# Substitutions in a minibinder against a disease resistance N-terminal domain

The binder covered a largely helical surface of a disease resistance N-terminal domain-containing protein from Malpighiales. On this surface, aliphatic side chains and tryptophans lay among acidic and basic groups. The binder was an 80-residue miniprotein that made contact mainly through two helices.

Target sequence: MAEAFATEIAKSLLGKLGSCAVQEFRLAWGLEDDLARLEERLKAINAVLSDAEKQQSKNDRIRLWLHKLREVLYDAEDVLDEIECETLRRQVVKTNREHLQKGTALLFKL

Starting binder sequence: NDPSDVGLSPDQRRFKRYIDRRLERIRRRFMRIAIEDIRMVELLIAELEAMGELGEDEAQQLRDHRDLLREFRALLAVLQ

Structure prediction before any mutation:
Amino acid sequence: MAEAFATEIAKSLLGKLGSCAVQEFRLAWGLEDDLARLEERLKAINAVLSDAEKQQSKNDRIRLWLHKLREVLYDAEDVLDEIECETLRRQVVKTNREHLQKGTALLFKL
Amino acid sequence: NDPSDVGLSPDQRRFKRYIDRRLERIRRRFMRIAIEDIRMVELLIAELEAMGELGEDEAQQLRDHRDLLREFRALLAVLQ
Repeated sequence: MAEAFATEIAKSLLGKLGSCAVQEFRLAWGLEDDLARLEERLKAINAVLSDAEKQQSKNDRIRLWLHKLREVLYDAEDVLDEIECETLRRQVVKTNREHLQKGTALLFKL
Repeated sequence: NDPSDVGLSPDQRRFKRYIDRRLERIRRRFMRIAIEDIRMVELLIAELEAMGELGEDEAQQLRDHRDLLREFRALLAVLQ
């Protein structure tokens, strides 16, 4: 149960890193290196989570470790959520300005 | 000066710095957990190795702990 949640959080984070909003932020705001390193760390952590699952029922120390790791993963999720929210908020403002200026005929990507 | 900051408004630079600080704090938390967990796994291995003959379950645990230690050490290297 608990290691399944940690694995799910790690997979969710990898998905959010690949979202259009986060990819736009990486490119437009110059955080590509930092977010690429987070992605590598999440992949490495996901491999460790797979191994720890085998031992969780037999070892309370591993259960405690999974709990601590999950807390850091939630903090990372909050950061990616904040990035996504900021990117999408700025896109709405930009789109509204472009519609008002009547200078835009082409379709925009999110 | 970071070339990626060119063209960012003061508001954007503040948000970028905030995100940079959050990501660095997350890196340090992962690193601390990895270091603590390496020490814990090393103790578990030492306990099993100090036992005389191992049963099938303990032998499997020892192999699993050794695999886990290798993974934690790899994680620590990525974090540095």

All structures and effects on binding were computed rather than measured, and may be mistaken.

In the starting model, binder helix 1 ran from target W29, past V79 and V72, to W65 and R61. Helix 2 lay along the target from Q55 to R41. Each trial was compared with the baseline, the best design up to that point, and all substitutions were in the binder.

## Trial 1: R22->D + L23->A

In helix 1, R22 formed salt bridges with target D75 and E82 and rested against V79, while L23 contacted target L35 and V79. The pair was predicted to be severely damaging and was discarded. D22 placed a negative charge near target E82, and A23 made no lasting contact. Charge repulsion and lost nonpolar packing probably both contributed.

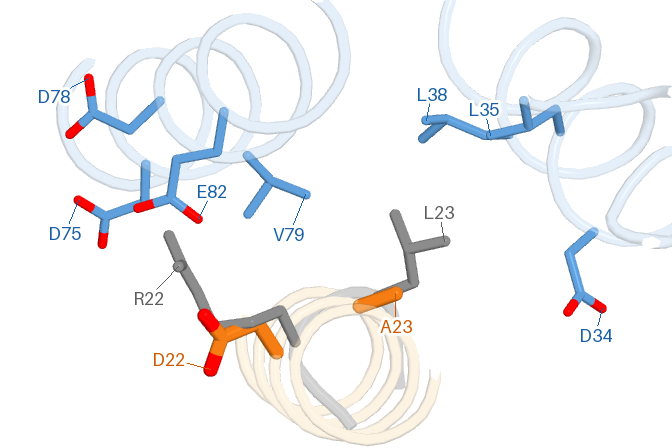
R22->D + L23->A near target L35, D75, V79 and E82, with old side chains in gray, new ones in orange and target residues in blue. Here and below, any dashes link polar atoms that lie close in one sampled model; the description keeps to bonds found in a majority of the models.

## Trial 2: D20->R + D64->P

D20 in helix 1 sat near the like-charged target D34, and D64 in helix 2 touched target Q55. Predicted binding was essentially unchanged, and the baseline stood. R20 formed a salt bridge with target D34 and met L31, whereas P64 lost contact with the target. Proline tends to disturb helices, so it may have offset a benefit from the new charge pair.

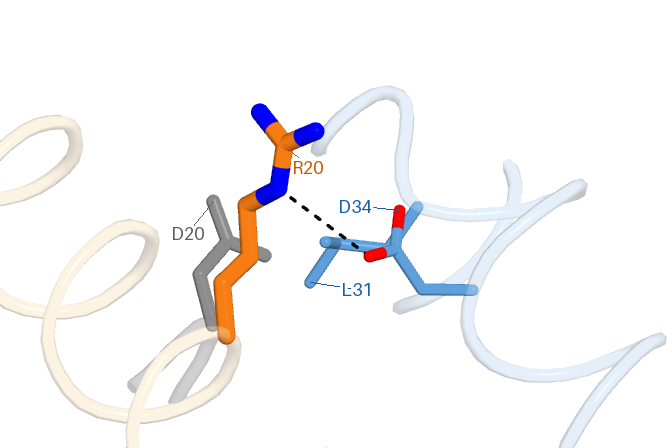
D20->R beside target L31 and D34.

## Trial 3: Q12->M + D20->H

Q12, early in helix 1, lay against target W29, and D20 faced target D34. The substitutions were predicted to be tolerated but were not kept. M12 remained on target W29, and H20 hydrogen-bonded to D34. Removing that acidic pairing apparently brought little in this combination.

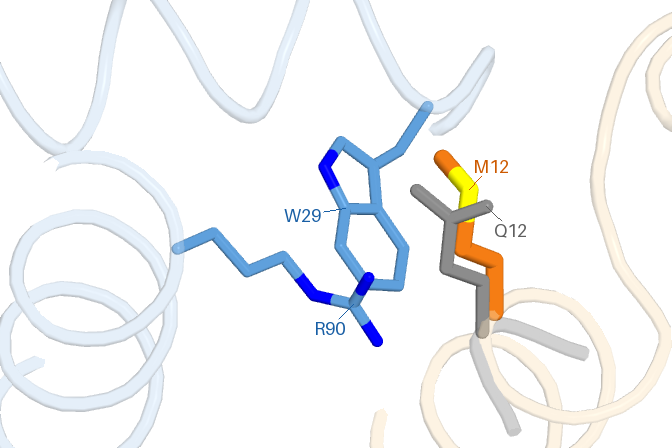
Q12->M with target W29 and R90.

## Trial 4: M40->Y + D64->M

M40 in helix 1 contacted target R61, and D64 contacted target Q55. The modelled complex was about as stable as before, and the baseline remained. Y40 found no consistent partner, while M64 preserved the contact with target Q55. Neither original side chain therefore seemed essential.

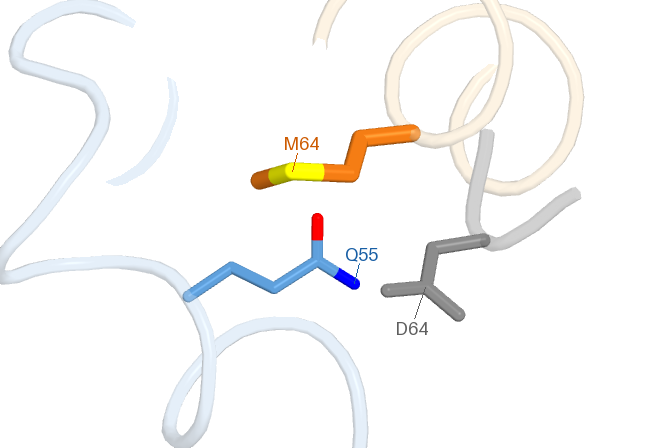
D64->M next to target Q55.

## Trial 5: E36->D + E47->D

Both substitutions shortened helix 1 glutamates: E36 formed a salt bridge with target K68, and E47 had no regular partner. The pair was predicted to be tolerated, without a gain, and was set aside. D36 lost the bridge, and D47 only grazed target R61. The bridge may have been worth little, as is common for ion pairs exposed to water.

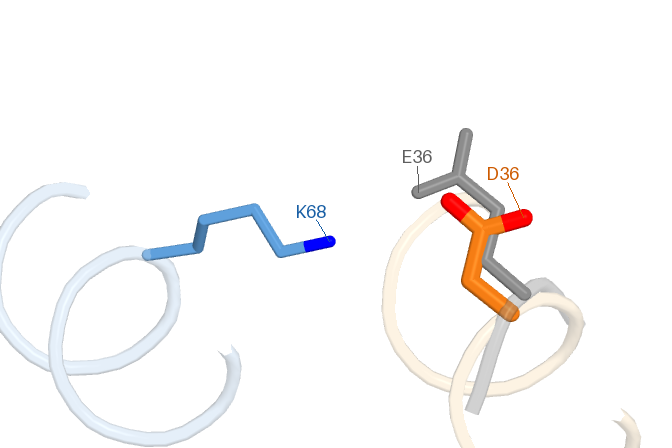
E36->D with target K68.

## Trial 6: L23->A + L75->H

L23 lay against target L35 and V79, and L75 in helix 2 against target I45. Predicted binding was reduced, and the variant was dropped. The binder shifted on the target, with A23 just brushing target D34 and H75 making no persistent contact. Loss of hydrophobic packing was the likely cause, although the share of each leucine was unresolved.

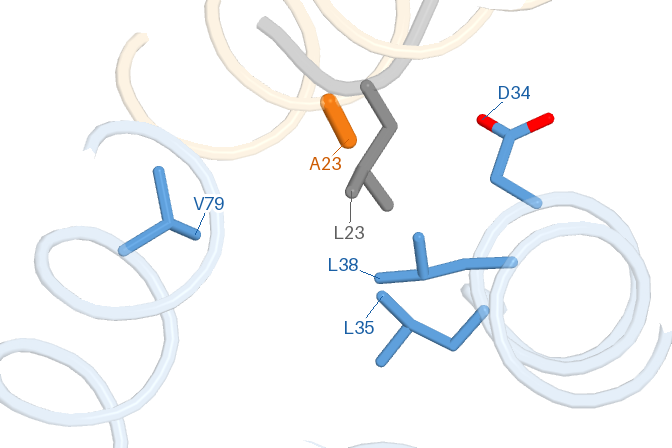
L23->A among target D34, L35, L38 and V79.

## Trial 7: D20->R + E71->K

D20 faced target D34, while E71 in helix 2 touched target V48 close to another acid, D51. The two charge reversals were predicted to stabilize the complex and entered the baseline. R20 formed a salt bridge with target D34 and contacted L31. K71 bridged to target D51 while staying against V48.

Replacing repulsion with attraction probably explained the gain. R20 had brought no net benefit alongside P64, so either K71 mattered more or the proline had masked its effect. In the new model, binder D67 also lay near target D51.

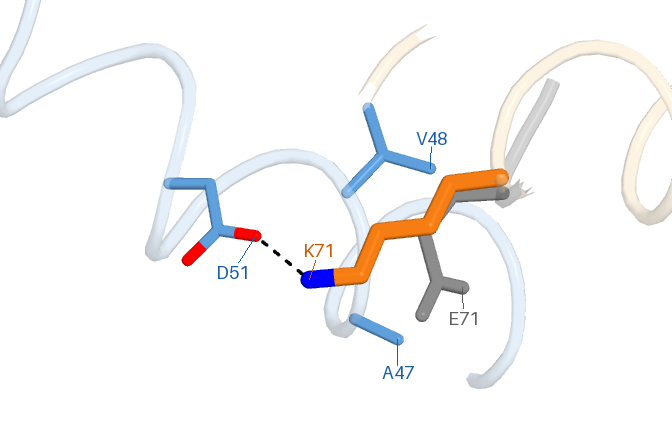
E71->K with target A47, V48 and D51.

## Trial 8: Q12->E + L44->M

Q12 now contacted target W29 and R90, and L44, late in helix 1, skimmed target N59 and R61. Predicted binding was unchanged, so neither substitution was retained. E12 added a salt bridge with target R90, and M44 settled against R61. These contacts at the ends of the interface seemed to add little, or were offset by binder F72 losing touch with target V48.

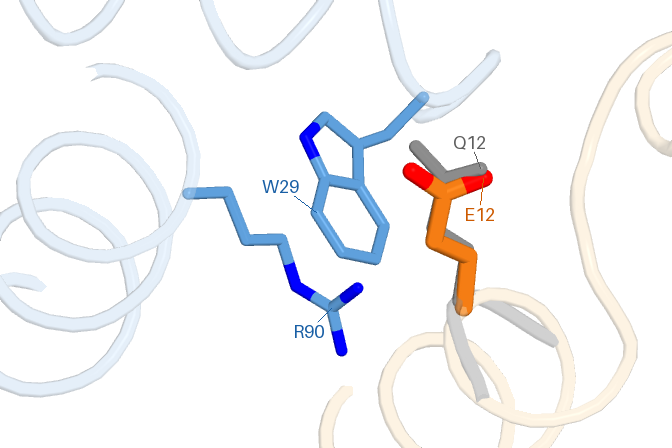
Q12->E beside target W29 and R90.

## Trial 9: L43->Q + D67->R

L43 in helix 1 had no stable contact with the target, and D67 in helix 2 sat near the like charge of target D51. This pair was predicted to be advantageous and was carried forward. R67 lay against target D51 and formed a salt bridge with it, while Q43 hydrogen-bonded to target R61. Further charge matching around D51 was a plausible reason, but its effect was not separated from that of Q43.

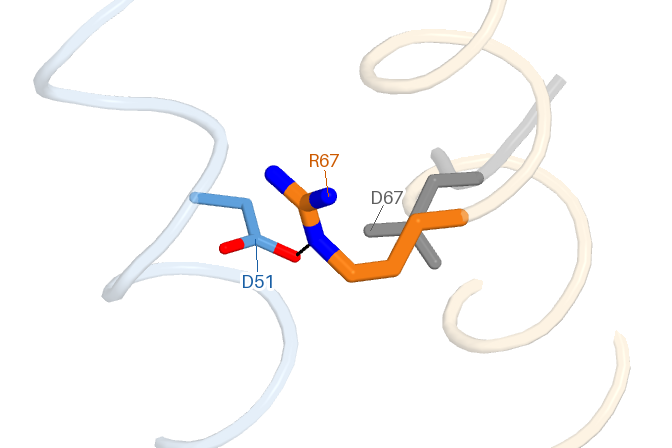
D67->R next to target D51.

## Trial 10: Q12->L + D37->F

Q12 touched target W29 and R90, and D37 in helix 1 hydrogen-bonded to target W65. The substitutions left predicted binding about the same and were not adopted. L12 additionally reached target F25, and F37 traded the hydrogen bond for packing against target A52, I62 and W65. Contacts lost near the binder's N terminus, including a salt bridge from D11 to target R90, may have cancelled the extra packing.

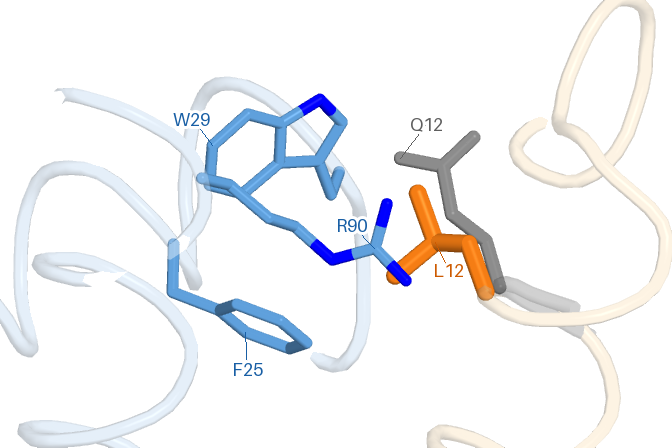
Q12->L among target F25, W29 and R90.

## Trial 11: L8->F + Y18->F

L8, in the loop before helix 1, rested on target W29, and Y18 in that helix hydrogen-bonded to target E82. The pair was predicted to be tolerated, leaving the baseline in place. Each phenylalanine kept its predecessor's packing partner, although F18 could not form the hydrogen bond. The tyrosine hydroxyl thus appeared dispensable.

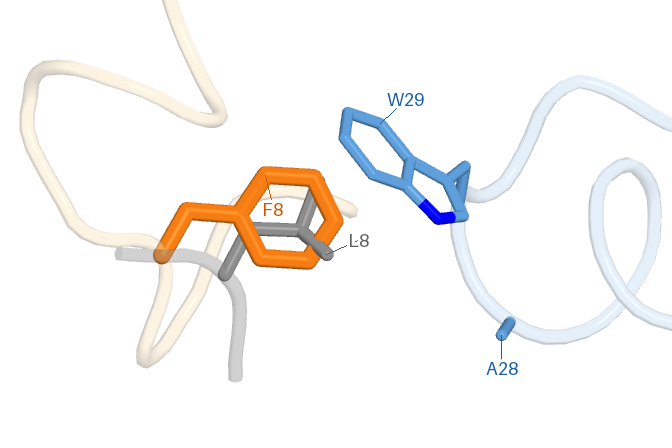
L8->F with target A28 and W29.

## Trial 12: H65->T + L79->M

In helix 2, H65 hydrogen-bonded to target Q55, and L79 contacted target R41. Computed binding was unchanged, and the variant was not kept. T65 scarcely reached target Q55, while M79 touched both R41 and I45. Added packing may have balanced the loss of hydrogen bonds.

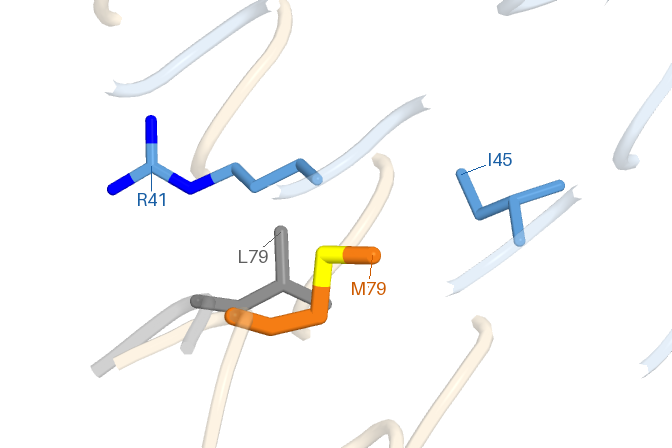
L79->M near target R41 and I45.

## Trial 13: D37->E + F72->L

D37 hydrogen-bonded to target W65, and F72 in helix 2 lay against target V48 and W65. Predicted binding was improved, and both substitutions joined the baseline. E37 formed a salt bridge with target R61 while remaining against W65, and L72 contacted target V48 and W65. Binder I33 gained a backbone hydrogen bond to target W65 and contact with L69, although binder Q43 and H65 lost their hydrogen bonds.

The longer acid probably reached the arginine more easily, and the smaller leucine may have let the helices settle differently. Neither was tested alone.

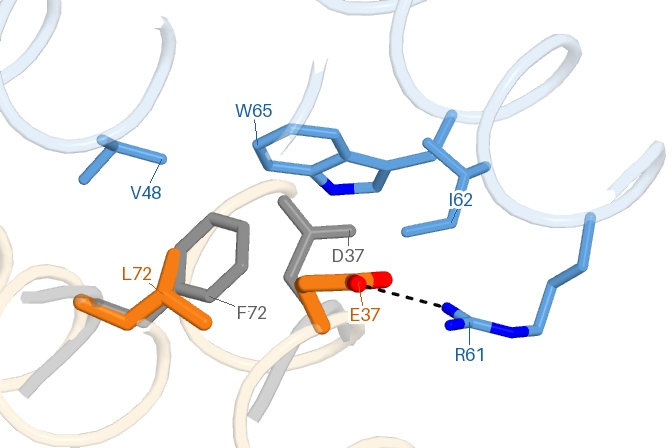
D37->E + F72->L with target V48, R61, I62 and W65.

## Trial 14: K16->Y + F30->A

In helix 1, K16 hydrogen-bonded to the backbone of target W29 and lay along W29 and L31. F30 sat among target I45, L69, V72 and L73. The pair was predicted to destabilize the complex and was rejected. Y16 retained only target L31, and A30 made marginal contact with V72. Vacating the hydrophobic patch was a likely cost, possibly compounded by the lost hydrogen bond.

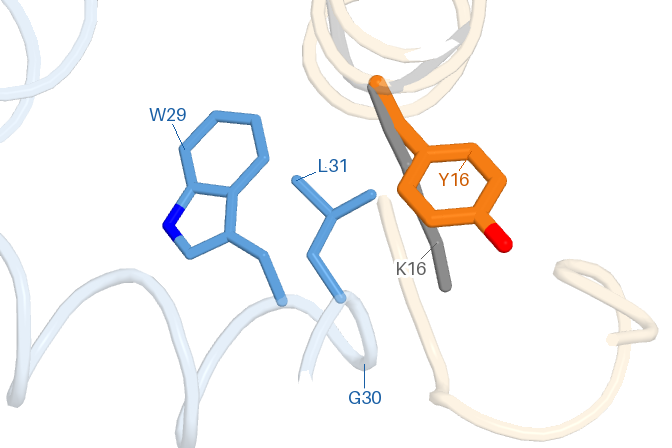
K16->Y beside target W29, G30 and L31.

## Trial 15: L23->H + L72->Y

In this baseline, L23 only lightly touched target D34, L35, L38 and V79, while L72 contacted target V48 and W65. The substitutions were predicted to be damaging, and the baseline held. H23 pressed against target D34 and L38, and Y72 kept the leucine's partners, but binder K71 lost its contacts with target A47. Bulkier, more polar rings may have fitted these mostly nonpolar sites poorly.

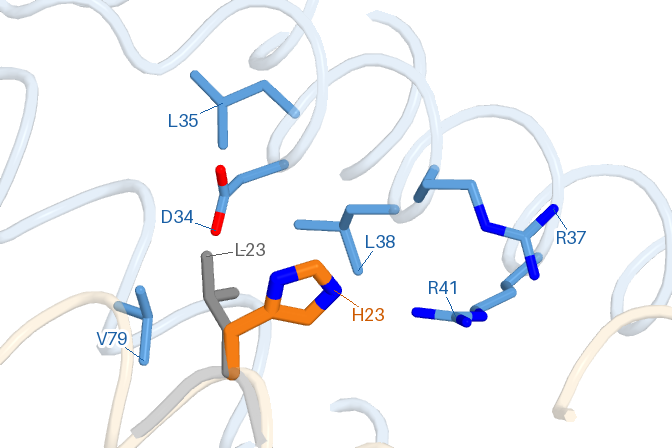
L23->H among target D34, L35, L38 and V79.

## Trial 16: L23->Y + I33->F

L23 loosely met the same patch, and I33 in helix 1 contacted target W65, K68 and L69. Predicted binding was reduced, and the pair was not retained. Y23 reached target L38, A76, V79 and L80 and hydrogen-bonded to the target backbone, while F33 added target V72. These gains did not explain the outcome. The larger rings may have displaced other interactions, since binder E37 lost its bridge to target R61 and binder K71 its hydrogen bonds to A47 and S50.

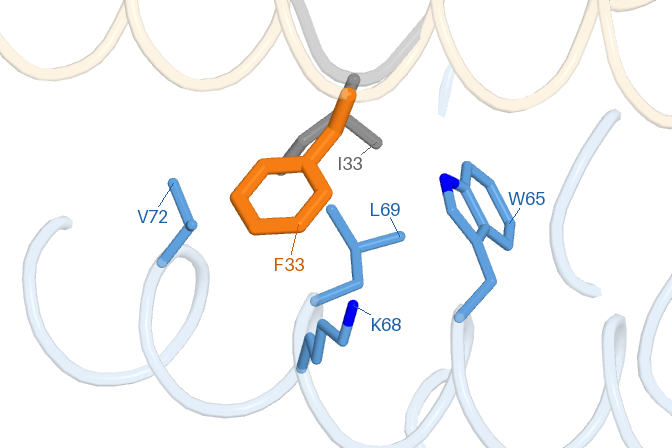
I33->F with target W65, K68, L69 and V72.

## Final design: D20->R + D37->E + L43->Q + D67->R + E71->K + F72->L

The best design combined the substitutions of trials 7, 9 and 13. Its predicted binding was greatly improved over the start, and its interface was modelled with confidence.

Final binder sequence: NDPSDVGLSPDQRRFKRYIRRRLERIRRRFMRIAIEEIRMVEQLIAELEAMGELGEDEAQQLRDHRRLLRKLRALLAVLQ

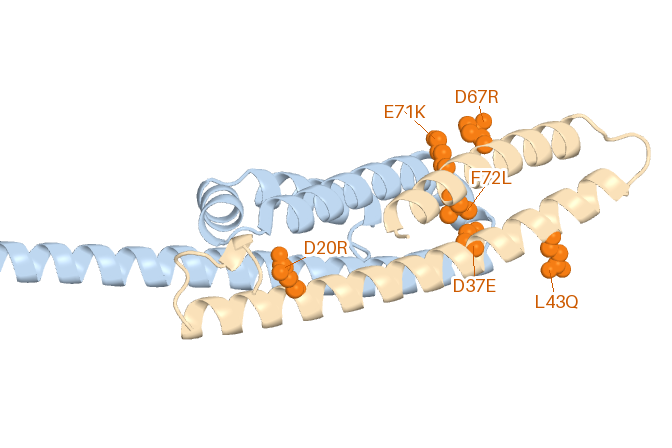
The whole final complex, with the target in pale blue, the binder in pale orange and side chains that differ from the start as orange spheres.

## What the predictions favored

The predictions favored a nonpolar center flanked by complementary charges. Binder F30 occupied the patch formed by target I45, L69, V72 and L73, with I33, L72 and L75 providing neighboring packing. Binder F15, I19 and I26 extended this surface but were never varied. Position 23 appeared to suit a medium-sized aliphatic residue, since alanine, histidine and tyrosine all occurred in pairs predicted to be damaging.

Around that center, the favored designs placed long basic side chains opposite target acids: binder R20 at D34, R22 at E82, and R67 and K71 at D51. Binder E37 met the basic target R61, and binder K16 held the backbone of target W29. Because substitutions came in pairs, these individual roles remained inferences.

The predictions argued against an acid at binder position 22, alanine at the central hydrophobic positions, and rings in place of the central aliphatic residues. The changes tried at binder positions 8, 12, 18, 36, 40, 44, 47, 64, 65 and 79 made little net difference, even when they added contacts.